Side-chain replacements in a minibinder against a PilT domain protein

The target is a PilT protein domain protein from Bacillota.

Target sequence: MARKLWIDTNVIIRIITGDPKALAEEVGEMLQKVEAGELILRLTPLVIAECCWVLASFYEADPKDISDALLKFTNSIGVETEEKSVVQQALRDYAEKNVDFIDAYIAAHAKANPPEDVVTWDKHFKRLDIRHDRPGNW

Starting binder sequence: QYTLLEALHAFAGIGVKYFSRSSRNPDLRRRAIDAKDKTAATGKIADFLEYFRAAWDLYKGVRAQ

Structure prediction before any mutation:
């Protein structure tokens, strides 16, 4: 039975920018164990949201490239994603609808867990096809 | 369905895409692009680790400019 490990945002980000010498040895060992079925890596939606923010803010990467990489990660053998279908819908909307990932996640989560009503001042929610209004109008 | 290697290849590709635009070193750009293509062709962990190192050197080269 494979050992299950929760993966931290910094592990993901350091694969892109960390110390190559130390990272190369440790990443290679981890990849081999995942491919052998010895390890399963588990993701929370918060880690994915943080990855989106870091990659957009510090790398100025566009949402389509970020979403593509994270969707592949969530669809990878040996990777388990908490709330997978909600997270994947949020990543697609993040890539396609010019919204922040967290807003896309809130909308997708609310649709999966009625009532589908969001209190917000952010007009970007009109792009997410969900009922929303400012606090004063409820 | 993807392997973990394929997913990490996509992450490293973000760095290569965005740092190549700023790089003034054609050898670093060429090394990173060649390593990316080789990793995509072979799917081997050793090739990914060279791709990762090439991407890192490209990034450092841009930062030093």
């Amino acid at each position: 039975m494979a050992r299950k490990l929760w993966i931290d945002t910094n592990v993901i980000i350091r694969i892109i920018t960390g110390d190559p010498k130390a990272l190369a040895e440790e990443v290679g060992e981890m990849l081999q164990k995942v491919e052998a079925g010895e390890l399963i890596l588990r993701l929370t939606p918060l880690v994915i949201a943080e990855c989106c923010w870091v990659l957009a803010s510090f790398y100025e990467a566009d949402p389509k490239d970020i979403s593509d990489a994270l969707l592949k990660f969530t669809n990878s053998i040996g990777v388990e994603t908490e709330e997978k279908s909600v997270v994947q819908q949020a990543l697609r909307d993040y890539a396609e609808k010019n919204v922040d990932f967290i807003d896309a996640y809130i909308a997708a989560h609310a649709k999966a867990n009625p009532p589908e009503d969001v209190v917000t001042w952010d007009k970007h929610f009109k792009r997410l096809d969900i009922r929303h209004d400012r606090p004063g109008n409820w | 369905q993807y392997t973990l290697l394929e997913a990490l290849h996509a992450f490293a590709g973000i760095g290569v895409k965005y740092f190549s635009r700023s790089s003034r070193n054609p050898d670093l750009r060429r090394r990173a692009i060649d390593a990316k293509d080789k990793t995509a062709a072979t799917g081997k962990i050793a090739d990914f680790l060279e791709y990762f190192r090439a991407a890192w050197d490209l990034y450092k080269g841009v930062r030093a400019q």

All structures and binding effects described here are computed predictions, and none has been tested by experiment.

1. In the starting binder, the current lead, loop residue Q1 touches target I77, and F48 in helix 3 touches target L31. Is binding preserved in the Q1M/F48R mutant? Result: No, predicted binding is reduced. The mutant has no reliable modelled position on the target. A charge beside target L31 may be unfavorable, but the two replacements are not tested separately.

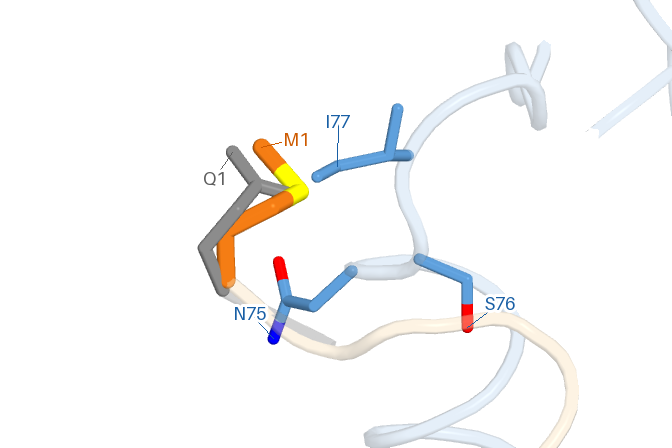
Q1M with target N75, S76 and I77, showing the old side chain in gray, the new one in orange and target residues in blue. Only one of the repeated predictions is pictured each time, with dashes for its possible hydrogen bonds; the text counts only contacts that most of the models share.

2. Binder Y18 in helix 1 touches target A61 and hydrogen-bonds to target D65 and the D62 backbone, while binder A55 in helix 3 makes no consistent contact. Is Y18L/A55L a gain-of-affinity change? Result: Yes, predicted affinity improves, and this becomes the current lead. Binder L18 meets target Y59 and A61, and binder L55 reaches target T17 and G18. Added nonpolar packing may outweigh the lost hydrogen bonds, though neither leucine can be credited alone.

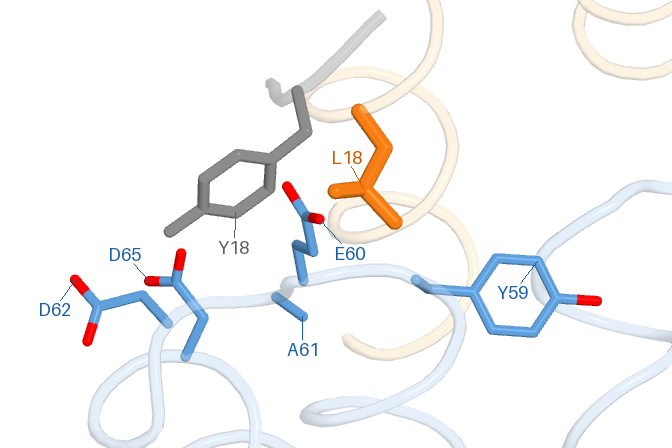
Y18L with target Y59, A61, D62 and D65.

3. Binder W56 in helix 3 rests against target loop residues G18 and D19. Does W56R make the binder less effective? Result: Yes, it is predicted to be far less effective. No dependable binding arrangement emerges, perhaps because this design relies on the broad tryptophan ring to cover the loop.

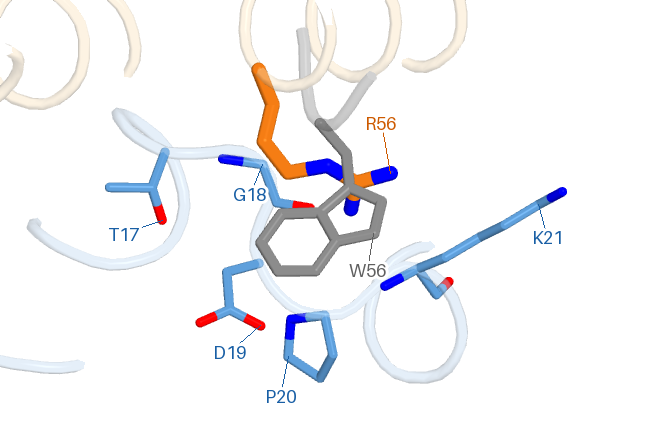
W56R, laid onto the current lead's pose, with target T17 through K21.

4. Binder L18 contacts target Y59 and A61. Does L18G improve or worsen binding? Result: It greatly worsens predicted binding. The mutant cannot be placed with confidence. Glycine removes the side chain and favors helices poorly, so both packing and helix 1 itself may suffer.

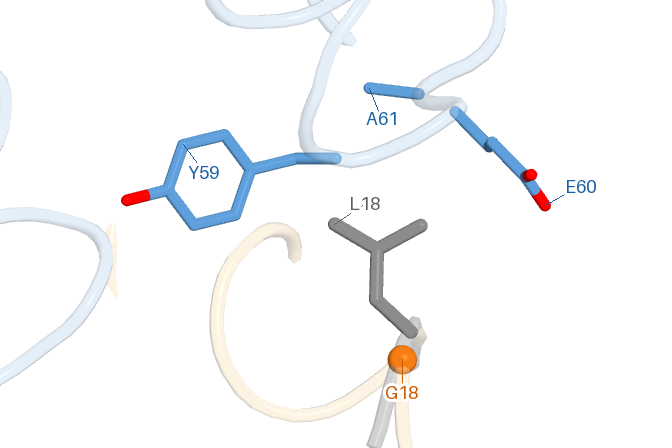
L18G with target Y59, E60 and A61.

5. In binder helix 1, L8 lies against target I15 and L31, while R21 only grazes target Y59 and E60. What is the binding consequence of L8A/R21K? Result: Reduced binding is predicted. Binder A8 scarcely reaches target I15, binder K21 has no lasting contact, and binder R53 leaves target K21. Lost hydrophobic bulk at position 8 is the likelier cause, although it is not isolated.

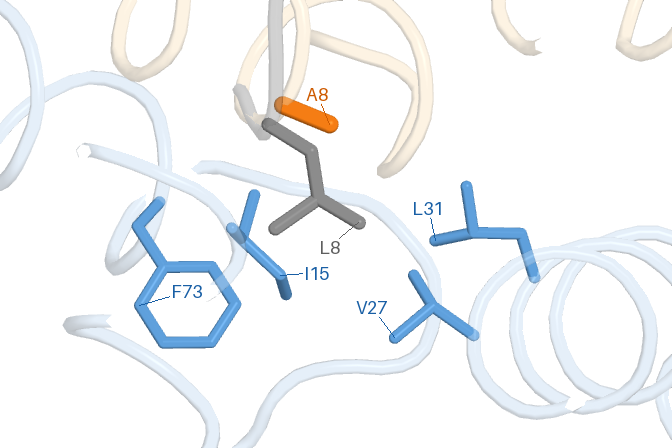
L8A with target I15, V27, L31 and F73.

6. Binder loop residue Y2 touches target K72 and N75 and forms backbone hydrogen bonds with target N75 and I77. Binder R53 in helix 3 touches target K21. Is binding preserved in Y2W/R53P? Result: No, it is predicted to fall sharply. The modelled complex is too uncertain to assign contacts. Proline may disrupt helix 3, tryptophan may fit poorly, or both.

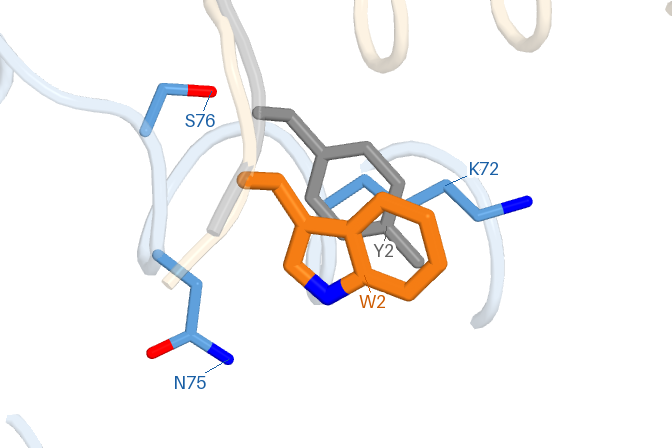
Y2W with target K72, N75 and S76.

7. Binder F11 in helix 1 sits among target I12, I16, A69, L70 and F73. Is F11M a gain-of-affinity replacement? Result: No, predicted affinity is about unchanged, and the current lead keeps F11. Binder M11 retains target I12 and F73, while binder T3 loses its backbone hydrogen bond to target S76. Methionine may be hydrophobic enough to serve here despite its reduced contact.

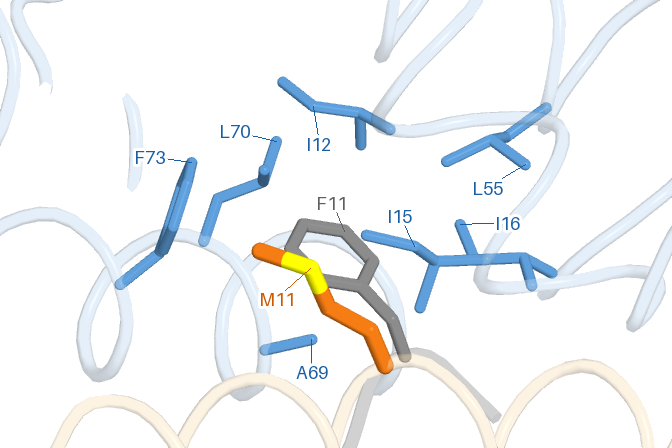
F11M with target I12, I16, A69, L70 and F73.

8. Binder A7 in helix 1 lies against target K72 and F73. Does A7E make the binder less effective? Result: Yes, it is expected to bind far less effectively. No trustworthy placement is found. Although glutamate could in principle pair with target K72, this spot probably lacks room for a longer, charged side chain.

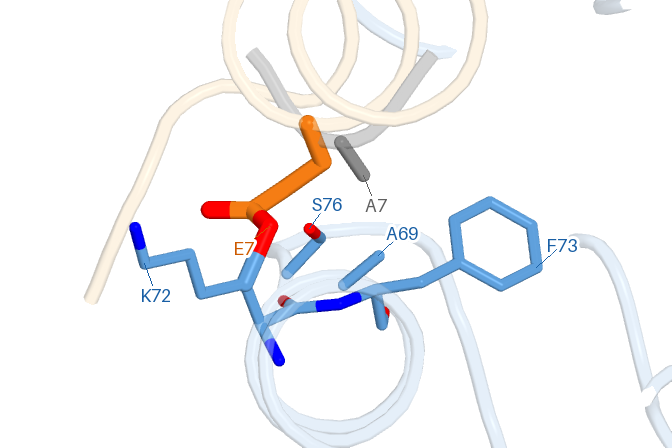
A7E with target A69, K72, F73 and S76.

9. In binder helix 1, G15 brushes target I16, and F19 contacts target T17. Does G15I/F19Y improve or worsen binding? Result: It worsens modelled binding substantially. Binder I15 reaches target T17 and Y59, but binder Y19 has no stable contact and binder L18 loses target A61. Bulk at position 15 may displace its neighbors, though the tyrosine could also contribute.

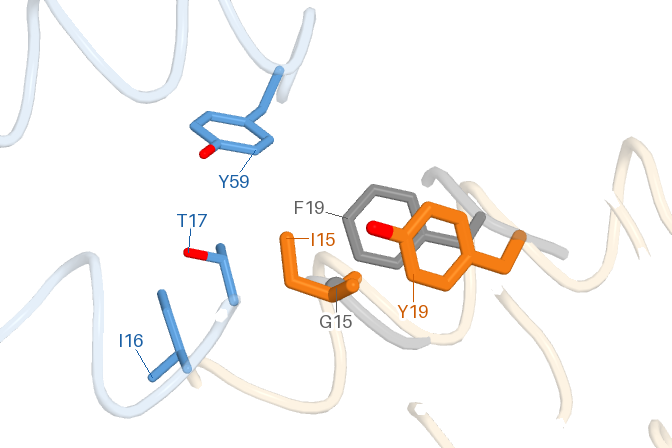
G15I/F19Y with target I16, T17 and Y59.

10. Binder A7 touches target K72 and F73, while binder Y59 in helix 3 just reaches target T17. What does A7V/Y59F mean for binding? Result: Greatly reduced binding is predicted. The bound arrangement is uncertain. Crowding by the branched valine would agree with A7E, but an effect of Y59F cannot be excluded.

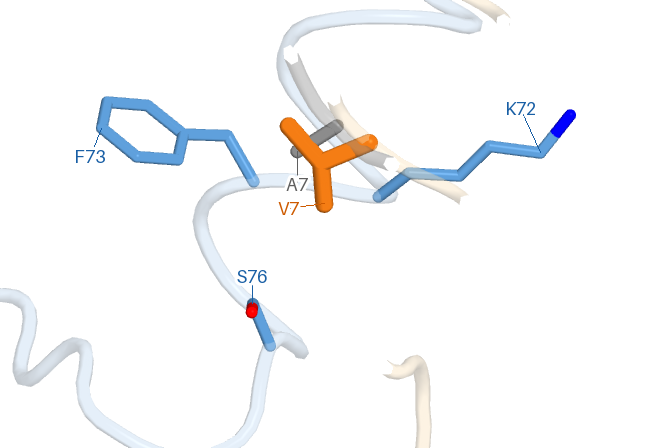
A7V with target K72, F73 and S76.

11. Binder F19 touches target T17, and binder I45 in helix 3 lies along a target helix at G28, L31, Q32 and E35. Is binding preserved in F19L/I45K? Result: No, predicted binding is much reduced. Modelling gives no convincing complex. Lysine may be a poor substitute for isoleucine's compact nonpolar surface, and losing the ring at position 19 may add to the cost.

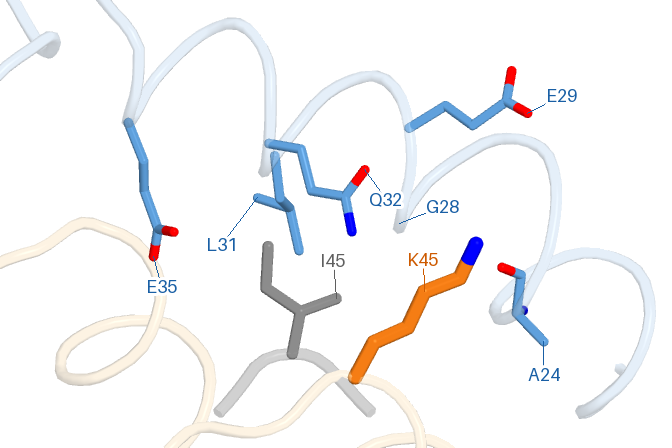
I45K with target G28, L31, Q32 and E35.

12. Binder Y2 rests on target K72 and N75, with its backbone paired to target N75 and I77. Is Y2F a gain-of-affinity replacement? Result: No, it sharply reduces predicted affinity. The mutant has no reliable placement. Only a hydroxyl is removed, and the modelled hydrogen bonds use the backbone, so the contacts do not explain this loss.

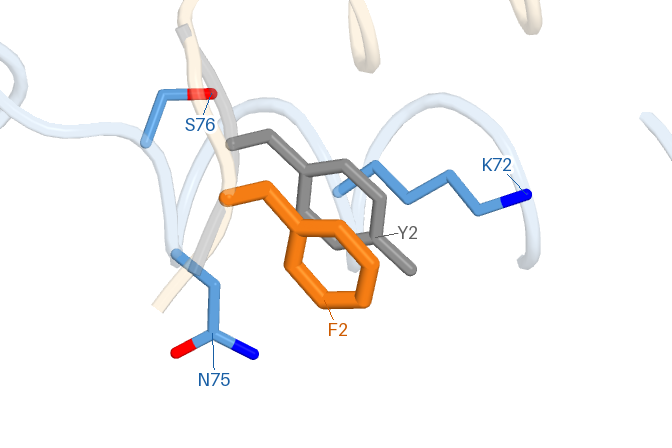
Y2F with target K72, N75 and S76.

13. Binder L8 contacts target I15 and L31. Does L8F make the binder less effective? Result: No, it is predicted to be far more effective and becomes the current lead. Binder F8 keeps those partners and adds target V27 and M30, although binder A7 loses target K72. The ring probably fills this hydrophobic space between target helices more completely, consistent with the decline in the mutant carrying L8A.

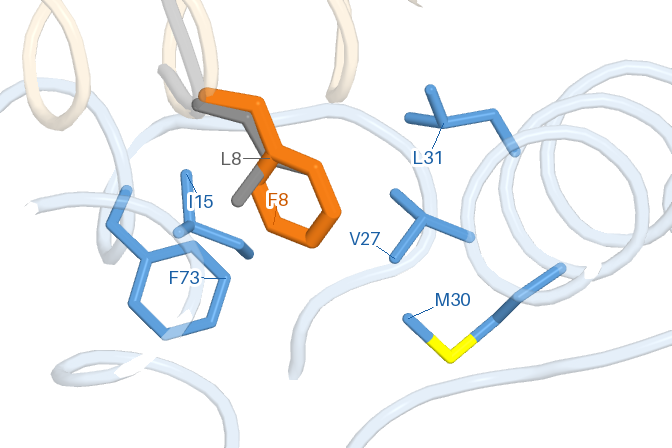
L8F with target I15, V27, M30 and L31.

14. Binder A12 in helix 1 lightly touches target I15 and I16. Does A12F improve or worsen binding? Result: It makes predicted binding far worse. Binder F12 presses against both isoleucines. Some contacts appear elsewhere, but binder F8, I14 and F19 lose target V27, I16 and T17, respectively. The added ring may disturb an already close fit.

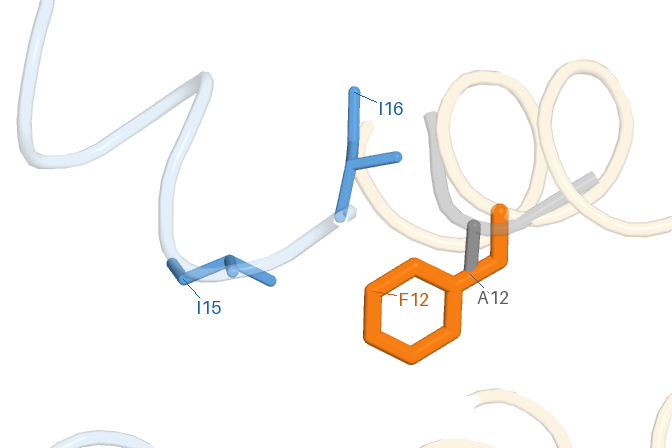
A12F with target I15 and I16.

15. In binder helix 3, F52 contacts target I15, G18, K21, L23, A24 and V27, while W56 covers the target loop from G18 to K21. What is the binding consequence of F52L/W56R? Result: Greatly enhanced binding is predicted, and this becomes the current lead. Binder L52 keeps target A24 and V27, while binder R56 touches target G18 and K21 and forms a salt bridge with target D19. The smaller leucine may let arginine settle against the loop. W56R alone is strongly unfavorable in mutant 3, but that design also lacks F8, so the source of the reversal is uncertain.

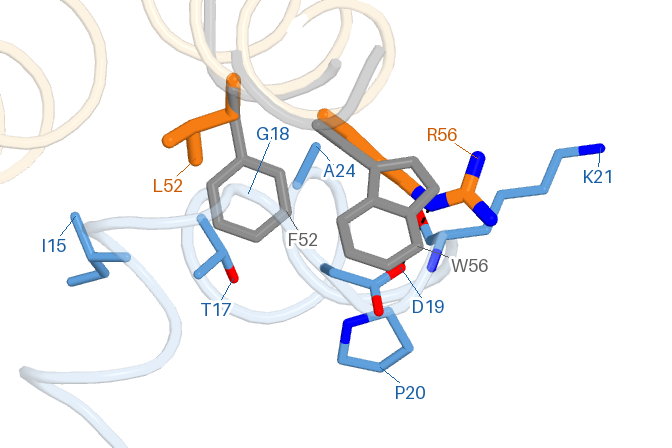
F52L/W56R with target I15, G18, D19, K21 and A24.

16. Binder G15 skims target I16, and binder I45 contacts target G28, L31, Q32 and E35. Is binding preserved in G15W/I45S? Result: No, computed binding drops steeply. Binder W15 reaches target I16, L55 and Y59, but binder S45 makes no persistent contact, and binder I14 and F19 lose target I16 and T17, respectively. Crowding at position 15 and lost packing at 45 are both plausible causes.

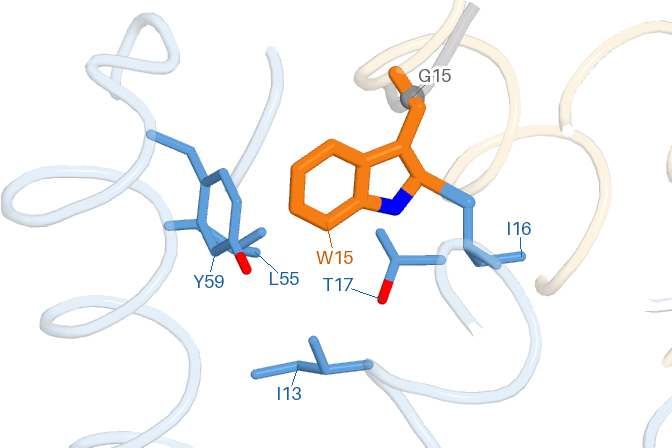
G15W with target I16, T17, L55 and Y59.

The best design overall is mutant 15, which carries L8F/Y18L/F52L/A55L/W56R and is predicted to bind far better than the starting binder.

Final sequence: QYTLLEAFHAFAGIGVKLFSRSSRNPDLRRRAIDAKDKTAATGKIADFLEYLRALRDLYKGVRAQ

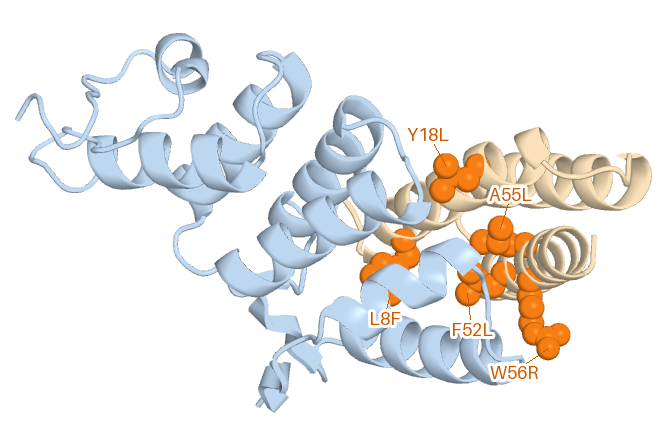
The whole final complex, with the target in pale blue, the binder in pale orange and side chains that differ from the start as orange spheres.

The predictions favor a binder with a closely fitted hydrophobic face. In helix 1, binder L4, F8 and F11 cover the target surface around I15, L31 and F73. Phenylalanine at position 8 is the clearest single gain, while position 11 accepts phenylalanine or methionine. Binder L18 supplies packing beside target Y59 and A61, and binder I45 and F48 provide nonpolar cover for target L31.

Toward the edges, the favored design keeps binder Y2 with its backbone pairing, and has salt bridges from binder K17 to target D65 and from binder R56 to target D19. Binder R56 is supported only alongside L52 and F8, and binder L55 only alongside L18, so these are best kept together.

The predictions argue against glycine at binder position 18, phenylalanine at 2 or 12, and glutamate at 7. Less directly, paired replacements warn against bulk at 7 or 15, alanine at 8, polar or charged residues at 45, arginine at 48 and proline in helix 3. On this target, a larger side chain appears to help where it fills available space without pushing its neighbors off their partners.